Minibinder variants against a PilZ domain-containing protein

The target is a PilZ domain-containing protein from Nitrospirota.

Target sequence: MKNQRKHERVHVQFRSHFSMKGKMLAGDGDLTDLSPGGCRILSPVQVLVGAEVELCIFPGDSANPILIDGATVRWCRPNEFGLSFTKIRVPVQRQLTDVWRKLAKPA

Starting binder sequence: NSPSSTFLGERLADGRVRVEISPNIADEYVAQLRKYFRVEQSGNTAILDARGMSDEEVRKAMRDAHIAQAMRRAAQ

Backbone model:
Amino acid sequence: MKNQRKHERVHVQFRSHFSMKGKMLAGDGDLTDLSPGGCRILSPVQVLVGAEVELCIFPGDSANPILIDGATVRWCRPNEFGLSFTKIRVPVQRQLTDVWRKLAKPA
Amino acid sequence: NSPSSTFLGERLADGRVRVEISPNIADEYVAQLRKYFRVEQSGNTAILDARGMSDEEVRKAMRDAHIAQAMRRAAQ
């Protein structure tokens, strides 16, 4: 077993959109605590552990949206939940890692 | 910034889909939904003519409409 948590999480505040696979339910929220493999979403939308979502991250005024085809809810609380990215295309993973690296590296 | 937004779709007996939309995005979201459906809007409720579409097809169209709405806001 390797790479369970090899990357630190960076504190960000990005807008995000998520939609629940298998349901006609979606929402948006603030995305925080970003790594190449996961994040935290601040949203009052009720989710269940193990649910799968499609996620769109809006990193800001200079960056293109990051479209993640699949993420799994790993934990949830009333106004927040944690996601693990489980289906992501290689160019999108590269895009996400570049955004994370720029925010994580020391000056 | 903007409050959180949600929407919930429900398939009606005649095959149309009723969507309840957060007030803060309702008009903008409906504008995007009209690219995919004929839409009858009443306040924060929209009826989508989704007859002949599966629930997954509707979900994907609703997702694409929501992303487009969010991209327009982010471009401000």

None of these binders has been made or assayed; all structures and binding effects are computed predictions.

The first candidate changes the starting binder by Gly9Val and Arg63Ala. Gly9, in the first strand, shares a backbone hydrogen bond with target Met24, and Arg63, in the second helix, forms a salt bridge with target Glu54. The modelled interaction gets weaker, so the starting design remains the current lead. Val9 touches Met24 without the hydrogen bond, and alanine cannot form the salt bridge; either loss could be responsible.

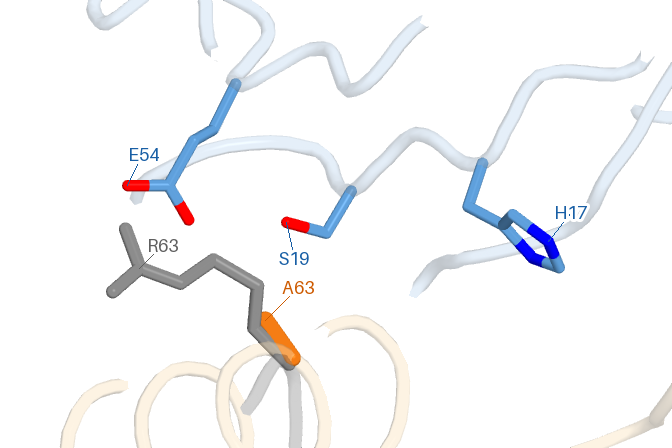
Arg63Ala beside target His17, Ser19 and Glu54, with the old side chain gray, the new one orange and target residues blue. Only one of the repeated predictions is pictured each time, with dashes for its possible hydrogen bonds; only those that persist from model to model count as bonds in the text.

Next come Pro3Ser, at a loop residue that grazes target Asp28, and Ile67Pro, at a second-helix residue resting on target Cys56. The calculation strongly disfavors the pair and finds no reliable bound arrangement. Proline lacks the amide hydrogen a helix needs and probably distorts this one.

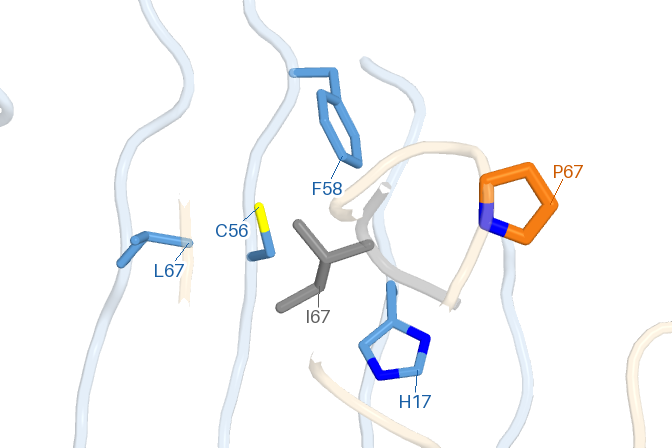
Ile67Pro overlaid on the earlier pose, with target His17, Cys56, Phe58 and Leu67.

Leu8Arg alters a strand residue lying against target Leu25, while Ala70Leu alters a helix residue touching target Phe58. This candidate is expected to enhance affinity and becomes the current lead. Arg8 keeps the Leu25 contact, Leu70 reaches target His17 and Asp28 as well as Phe58, and binder His66 gains a hydrogen bond to Asp28. Leucine plausibly fills space that alanine leaves empty, though neither change is assessed alone.

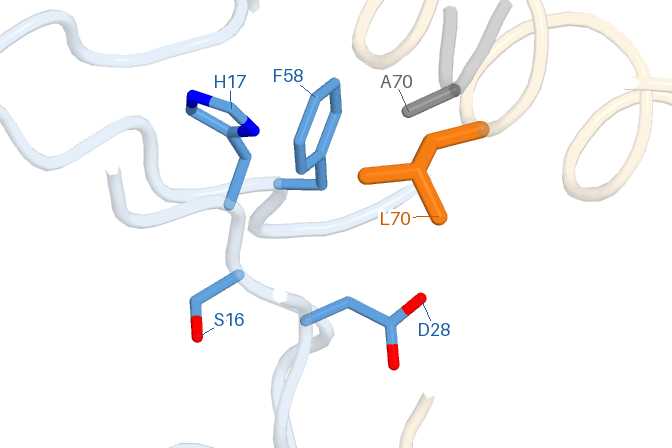
Ala70Leu with target Ser16, His17, Asp28 and Phe58.

Val17Ser replaces a second-strand contact with target Met24, and Leu70Pro replaces the leucine just introduced against target His17, Asp28 and Phe58. Binding is predicted to diminish sharply. Neither new residue holds a steady contact, the binder shifts, and its Ser5 loses backbone pairing with Asp28. A disrupted helix and lost nonpolar surface are both likely contributors.

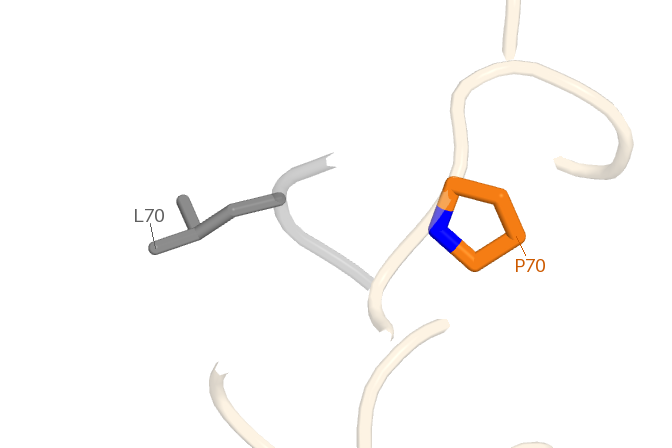
Leu70Pro, with the old binder overlaid on the new pose and no target residue near enough to draw.

Val17Tyr and Val58Ser change two binder valines, in the second strand and second helix, that both touch target Met24. The modelled interaction gets much weaker. Tyr17 still meets Met24, but Ser58 hardly reaches it, and binder His66 loses its hydrogen bond to target Asp28. The methionine seems to prefer compact nonpolar neighbors to this mix of bulky and polar ones.

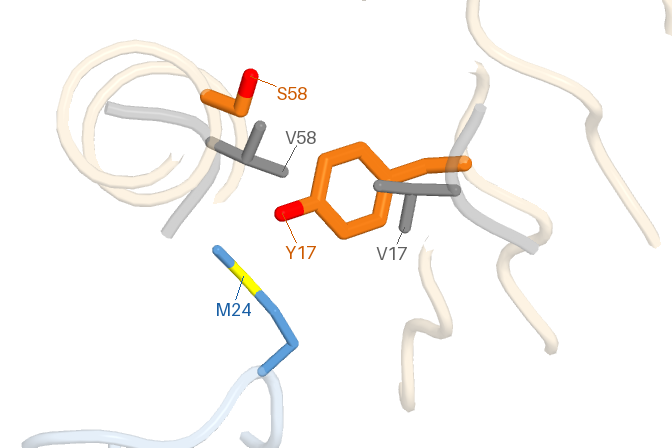
Val17Tyr and Val58Ser around target Met24.

The next candidate carries His66Ile and Met71Arg in the second helix. His66 hydrogen-bonds to target His17 and Asp28, and Met71 lies against target Phe58 and Pro65. A large reduction in affinity is expected. Ile66 touches His17 but cannot supply either hydrogen bond, and Arg71 keeps only Pro65. Losing polar bonds and a hydrophobic contact together probably explains the result.

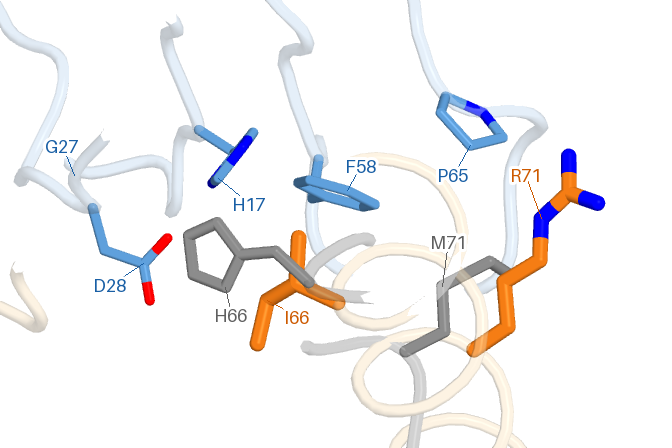
His66Ile and Met71Arg with target His17, Gly27, Asp28, Phe58 and Pro65.

Phe7Glu changes a strand residue that pairs with the backbone of target Ala26 and also touches Gly27; Val58Trp changes a neighbor of target Met24. The candidate is heavily disfavored by the calculation, which cannot place the binder with confidence. A charge on the pairing strand or a large ring crowding Met24 could be the cause, but there are no contacts to check.

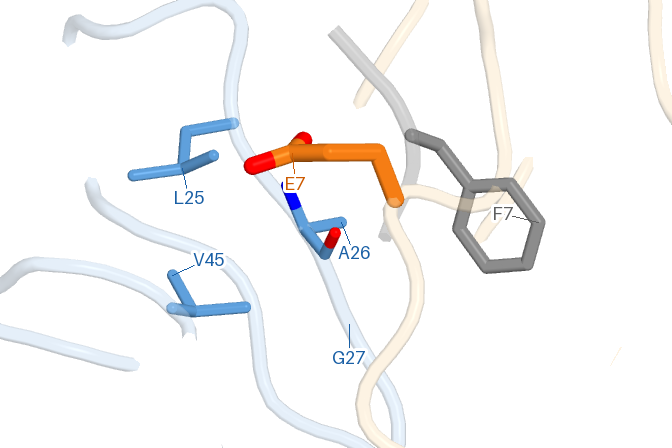
Phe7Glu with target Leu25, Ala26, Gly27 and Val45.

Gly9Asn and Glu10His sit together in the first strand, where Gly9 bonds to the backbone of target Met24 and Glu10 only brushes that residue. The pair is predicted to diminish binding greatly. Asn9 keeps the backbone bond and presses against Met24, while His10 has no lasting contact. Farther away, binder Ser4 loses target Pro44, and binder His66 loses its bond to target Asp28. As with Val9, a side chain here may disturb how the strand sits.

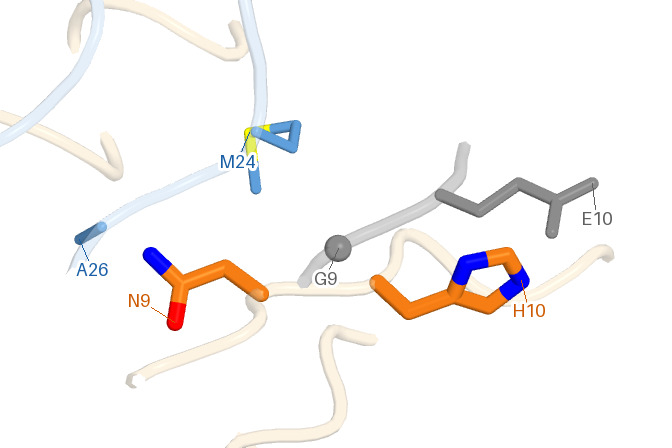
Gly9Asn and Glu10His with target Met24 and Ala26.

Thr6Ser trims a strand residue touching target Val45, and Ala74Met lengthens a helix residue with no consistent target contact. The modelled interaction gets much stronger, making this the current lead. Ser6 only skims the target, whereas Met74 lies against target Arg15 and Phe58. The long, flexible methionine probably extends the hydrophobic interface, although its effect is not separated from that of the serine.

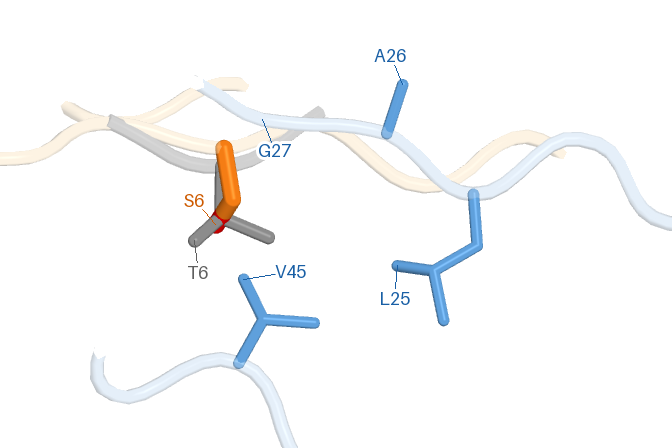
Thr6Ser with target Leu25, Ala26, Gly27 and Val45.

Phe7Ala removes a ring that contacts target Ala26, and Leu70Phe adds one where leucine meets target His17, Asp28 and Phe58. Predicted binding is about the same, and the current lead stays. Ala7 retains the backbone bond, and Phe70 additionally reaches target Arg15 and Ser16, but binder Ile67 loses target Cys56 and Phe58. The gains and losses may cancel.

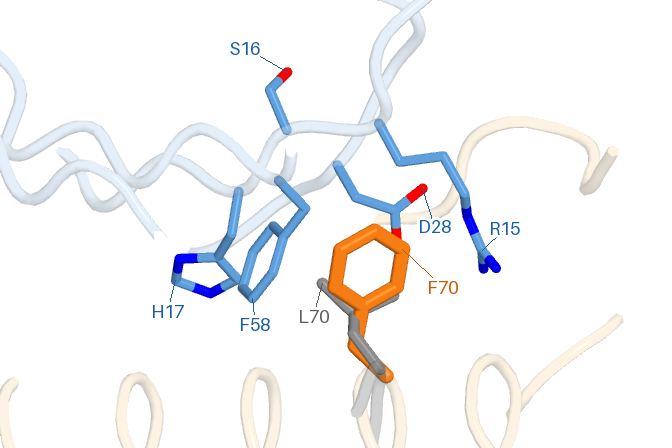
Leu70Phe with target Arg15, Ser16, His17, Asp28 and Phe58.

Ser5Phe and His66Phe replace a strand residue and a helix residue that both hydrogen-bond to target Asp28, with His66 also bonding to target His17. They are expected to reduce affinity substantially. Phe5 preserves the backbone bonds and both rings touch Asp28, but the side-chain hydrogen bonds are gone. Surrounding a carboxylate with nonpolar rings in place of polar partners is likely costly.

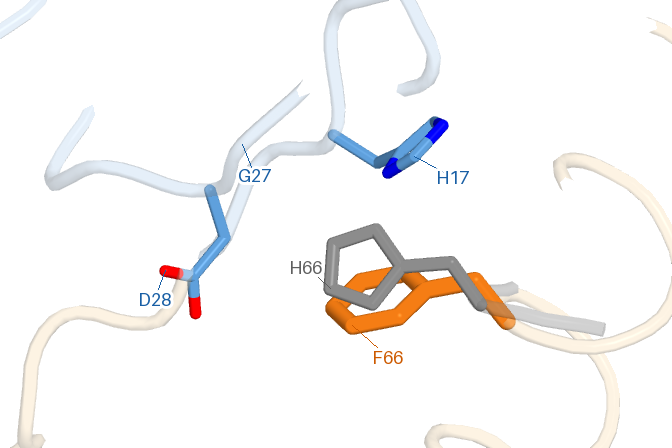
His66Phe with target His17, Gly27 and Asp28.

Phe7Val and Arg8Leu change the strand residues that contact target Ala26 and Leu25, respectively, with position 8 returning to its starting identity. The calculation favors this candidate, and it becomes the current lead. Val7 keeps both the backbone bond and the packing with Ala26, Leu8 meets Leu25, and binder Arg59 gains contact with target Met24. Valine's preference for strands and leucine's match to a nonpolar partner may both help.

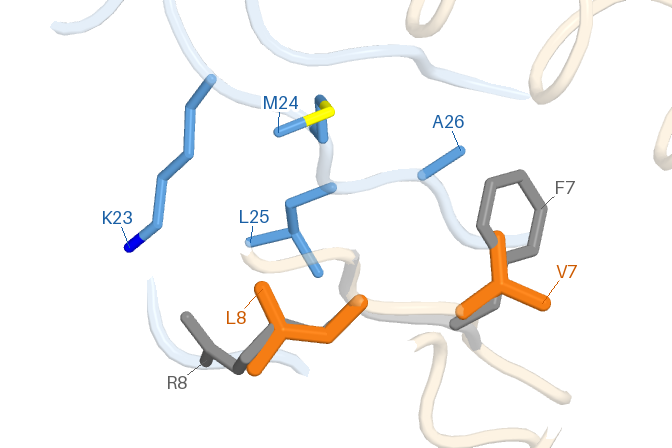
Phe7Val and Arg8Leu with target Lys23, Met24, Leu25 and Ala26.

Met62Leu and Met71Gln replace helix methionines that touch target Met24 and Phe58, respectively. The modelled interaction is essentially unchanged, and neither change is kept. Each new residue holds the same partner, suggesting that these positions accept some other side chains of similar size.

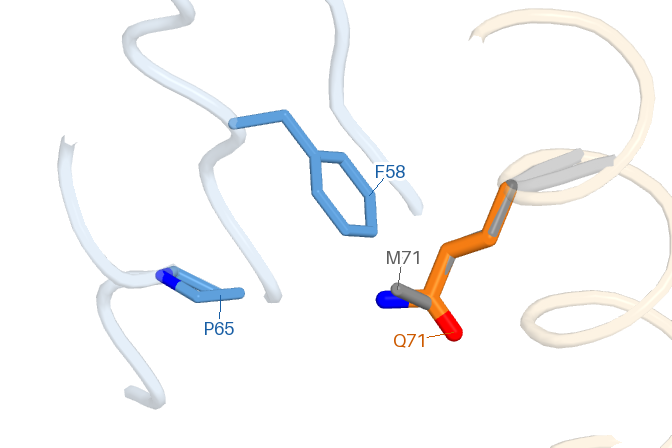
Met71Gln with target Phe58 and Pro65.

Asn1Ser and Pro3Asn lie in the binder's N-terminal loop, where Asn1 grazes target Gln13 and Asp30, and Pro3 grazes target Asp28. The calculation shows no real preference, so the current lead stands. Ser1 has no stable partner and Asn3 only brushes target Arg15 and Asp28, consistent with a loop that contributes little.

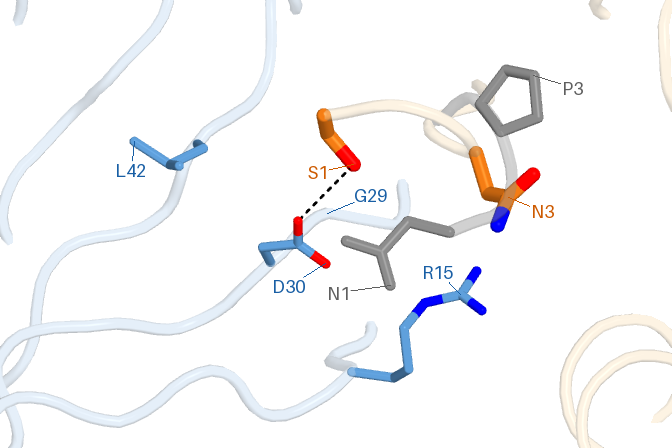
Asn1Ser and Pro3Asn, with the old binder overlaid on the new pose, near target Arg15, Gly29, Asp30 and Leu42.

Another candidate combines Ser4Arg and His66Tyr. Ser4 lightly contacts target Asp28, Gly29 and Pro44, while His66 in the current lead bonds to target His17 and touches Gly27. The combination is predicted to diminish binding. Arg4 forms a salt bridge with target Asp30 and Tyr66 bonds to Asp28, but the His17 bond disappears and binder Ser5 loses hydrogen bonds to Asp28. Binder Arg73 also comes close to the like-charged target Arg15. These costs apparently outweigh the new bonds.

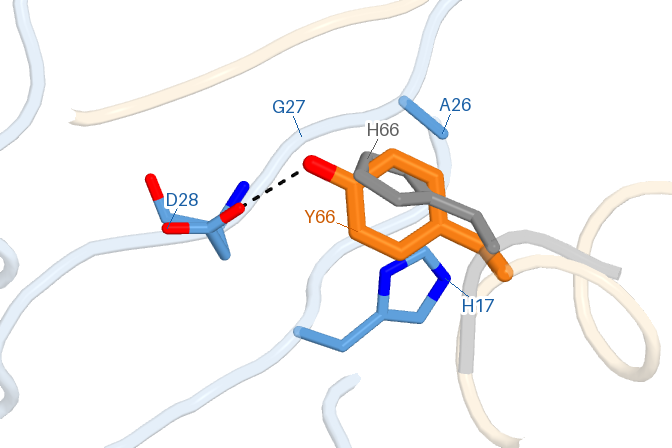
His66Tyr with target His17, Ala26, Gly27 and Asp28.

Val17Leu enlarges a side chain touching target Met24, and Met74Ser shortens the one lying against target Arg15 and Phe58. This candidate is disfavored by the calculation. Leu17 still meets Met24, but Ser74 scarcely reaches Arg15, and both it and binder Leu70 lack contact with Phe58. That supports a role for a long side chain at position 74, though Leu17 may share the cost.

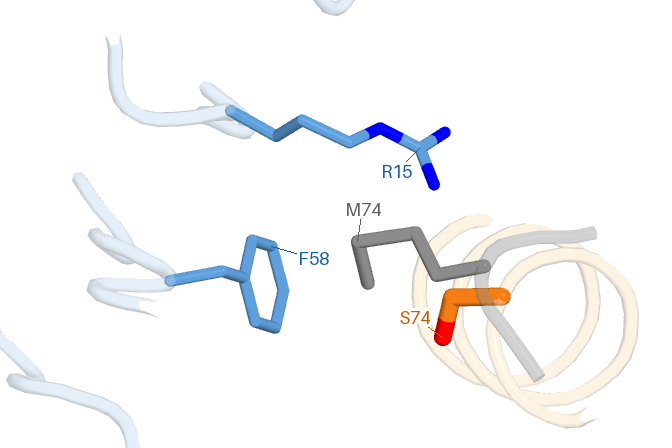
Met74Ser with target Arg15 and Phe58.

Ser2Tyr, in the loop, and Asp55Lys, in the second helix, change residues in marginal contact with target Arg15 and Met24, respectively. Expected affinity stays about level, and the current lead is retained. Tyr2 rests against Arg15 and bonds to it through its backbone, while Lys55 touches Met24 and bonds to the backbone of target Gly22. The contacts do not explain the absence of a gain.

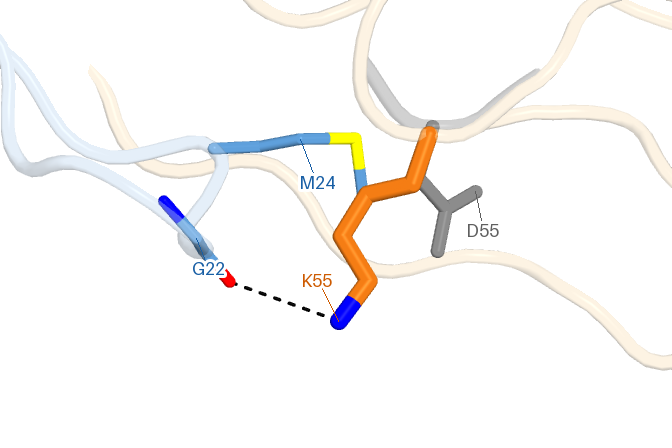
Asp55Lys with target Gly22 and Met24.

The best design overall differs from the start by Thr6Ser, Phe7Val, Ala70Leu and Ala74Met, and its modelled interaction is much stronger, with a confidently predicted interface.

Final binder sequence: NSPSSSVLGERLADGRVRVEISPNIADEYVAQLRKYFRVEQSGNTAILDARGMSDEEVRKAMRDAHIAQLMRRMAQ

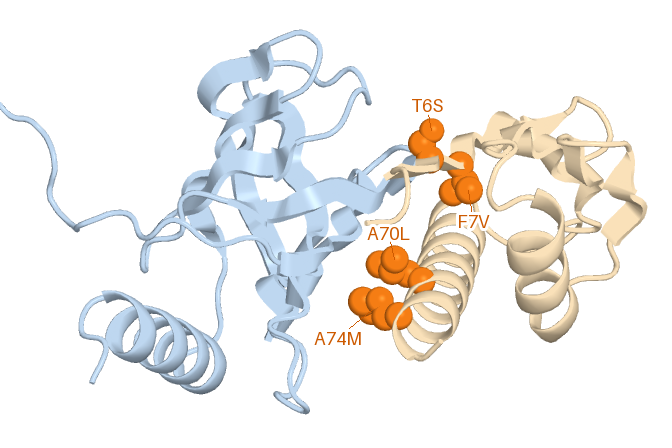
The whole final complex, with the target pale blue, the binder pale orange and side chains that differ from the start as orange spheres.

The predictions favor a binder whose first strand pairs, through the backbones of positions 5, 7 and 9, with target Asp28, Ala26 and Met24. Serine at 5 adds a side-chain hydrogen bond, valine suffices at 7, leucine at 8 covers target Leu25, and glycine appears best at 9. Binder Val17, Val58 and Met62 give target Met24 a nonpolar surround.

Along the second helix, the favored design keeps Arg59 and Arg63 for salt bridges to target Glu54, and His66 for a hydrogen bond to target His17. Sizeable, mostly nonpolar side chains at binder positions 67, 70, 71 and 74 cover target His17, Phe58 and Arg15.

Because changes come in pairs, individual effects remain inferences. The predictions nevertheless argue against proline in this helix, replacing His66 or Gly9, shrinking Arg63 or Met74, and putting very bulky or small polar residues at binder positions 17 and 58.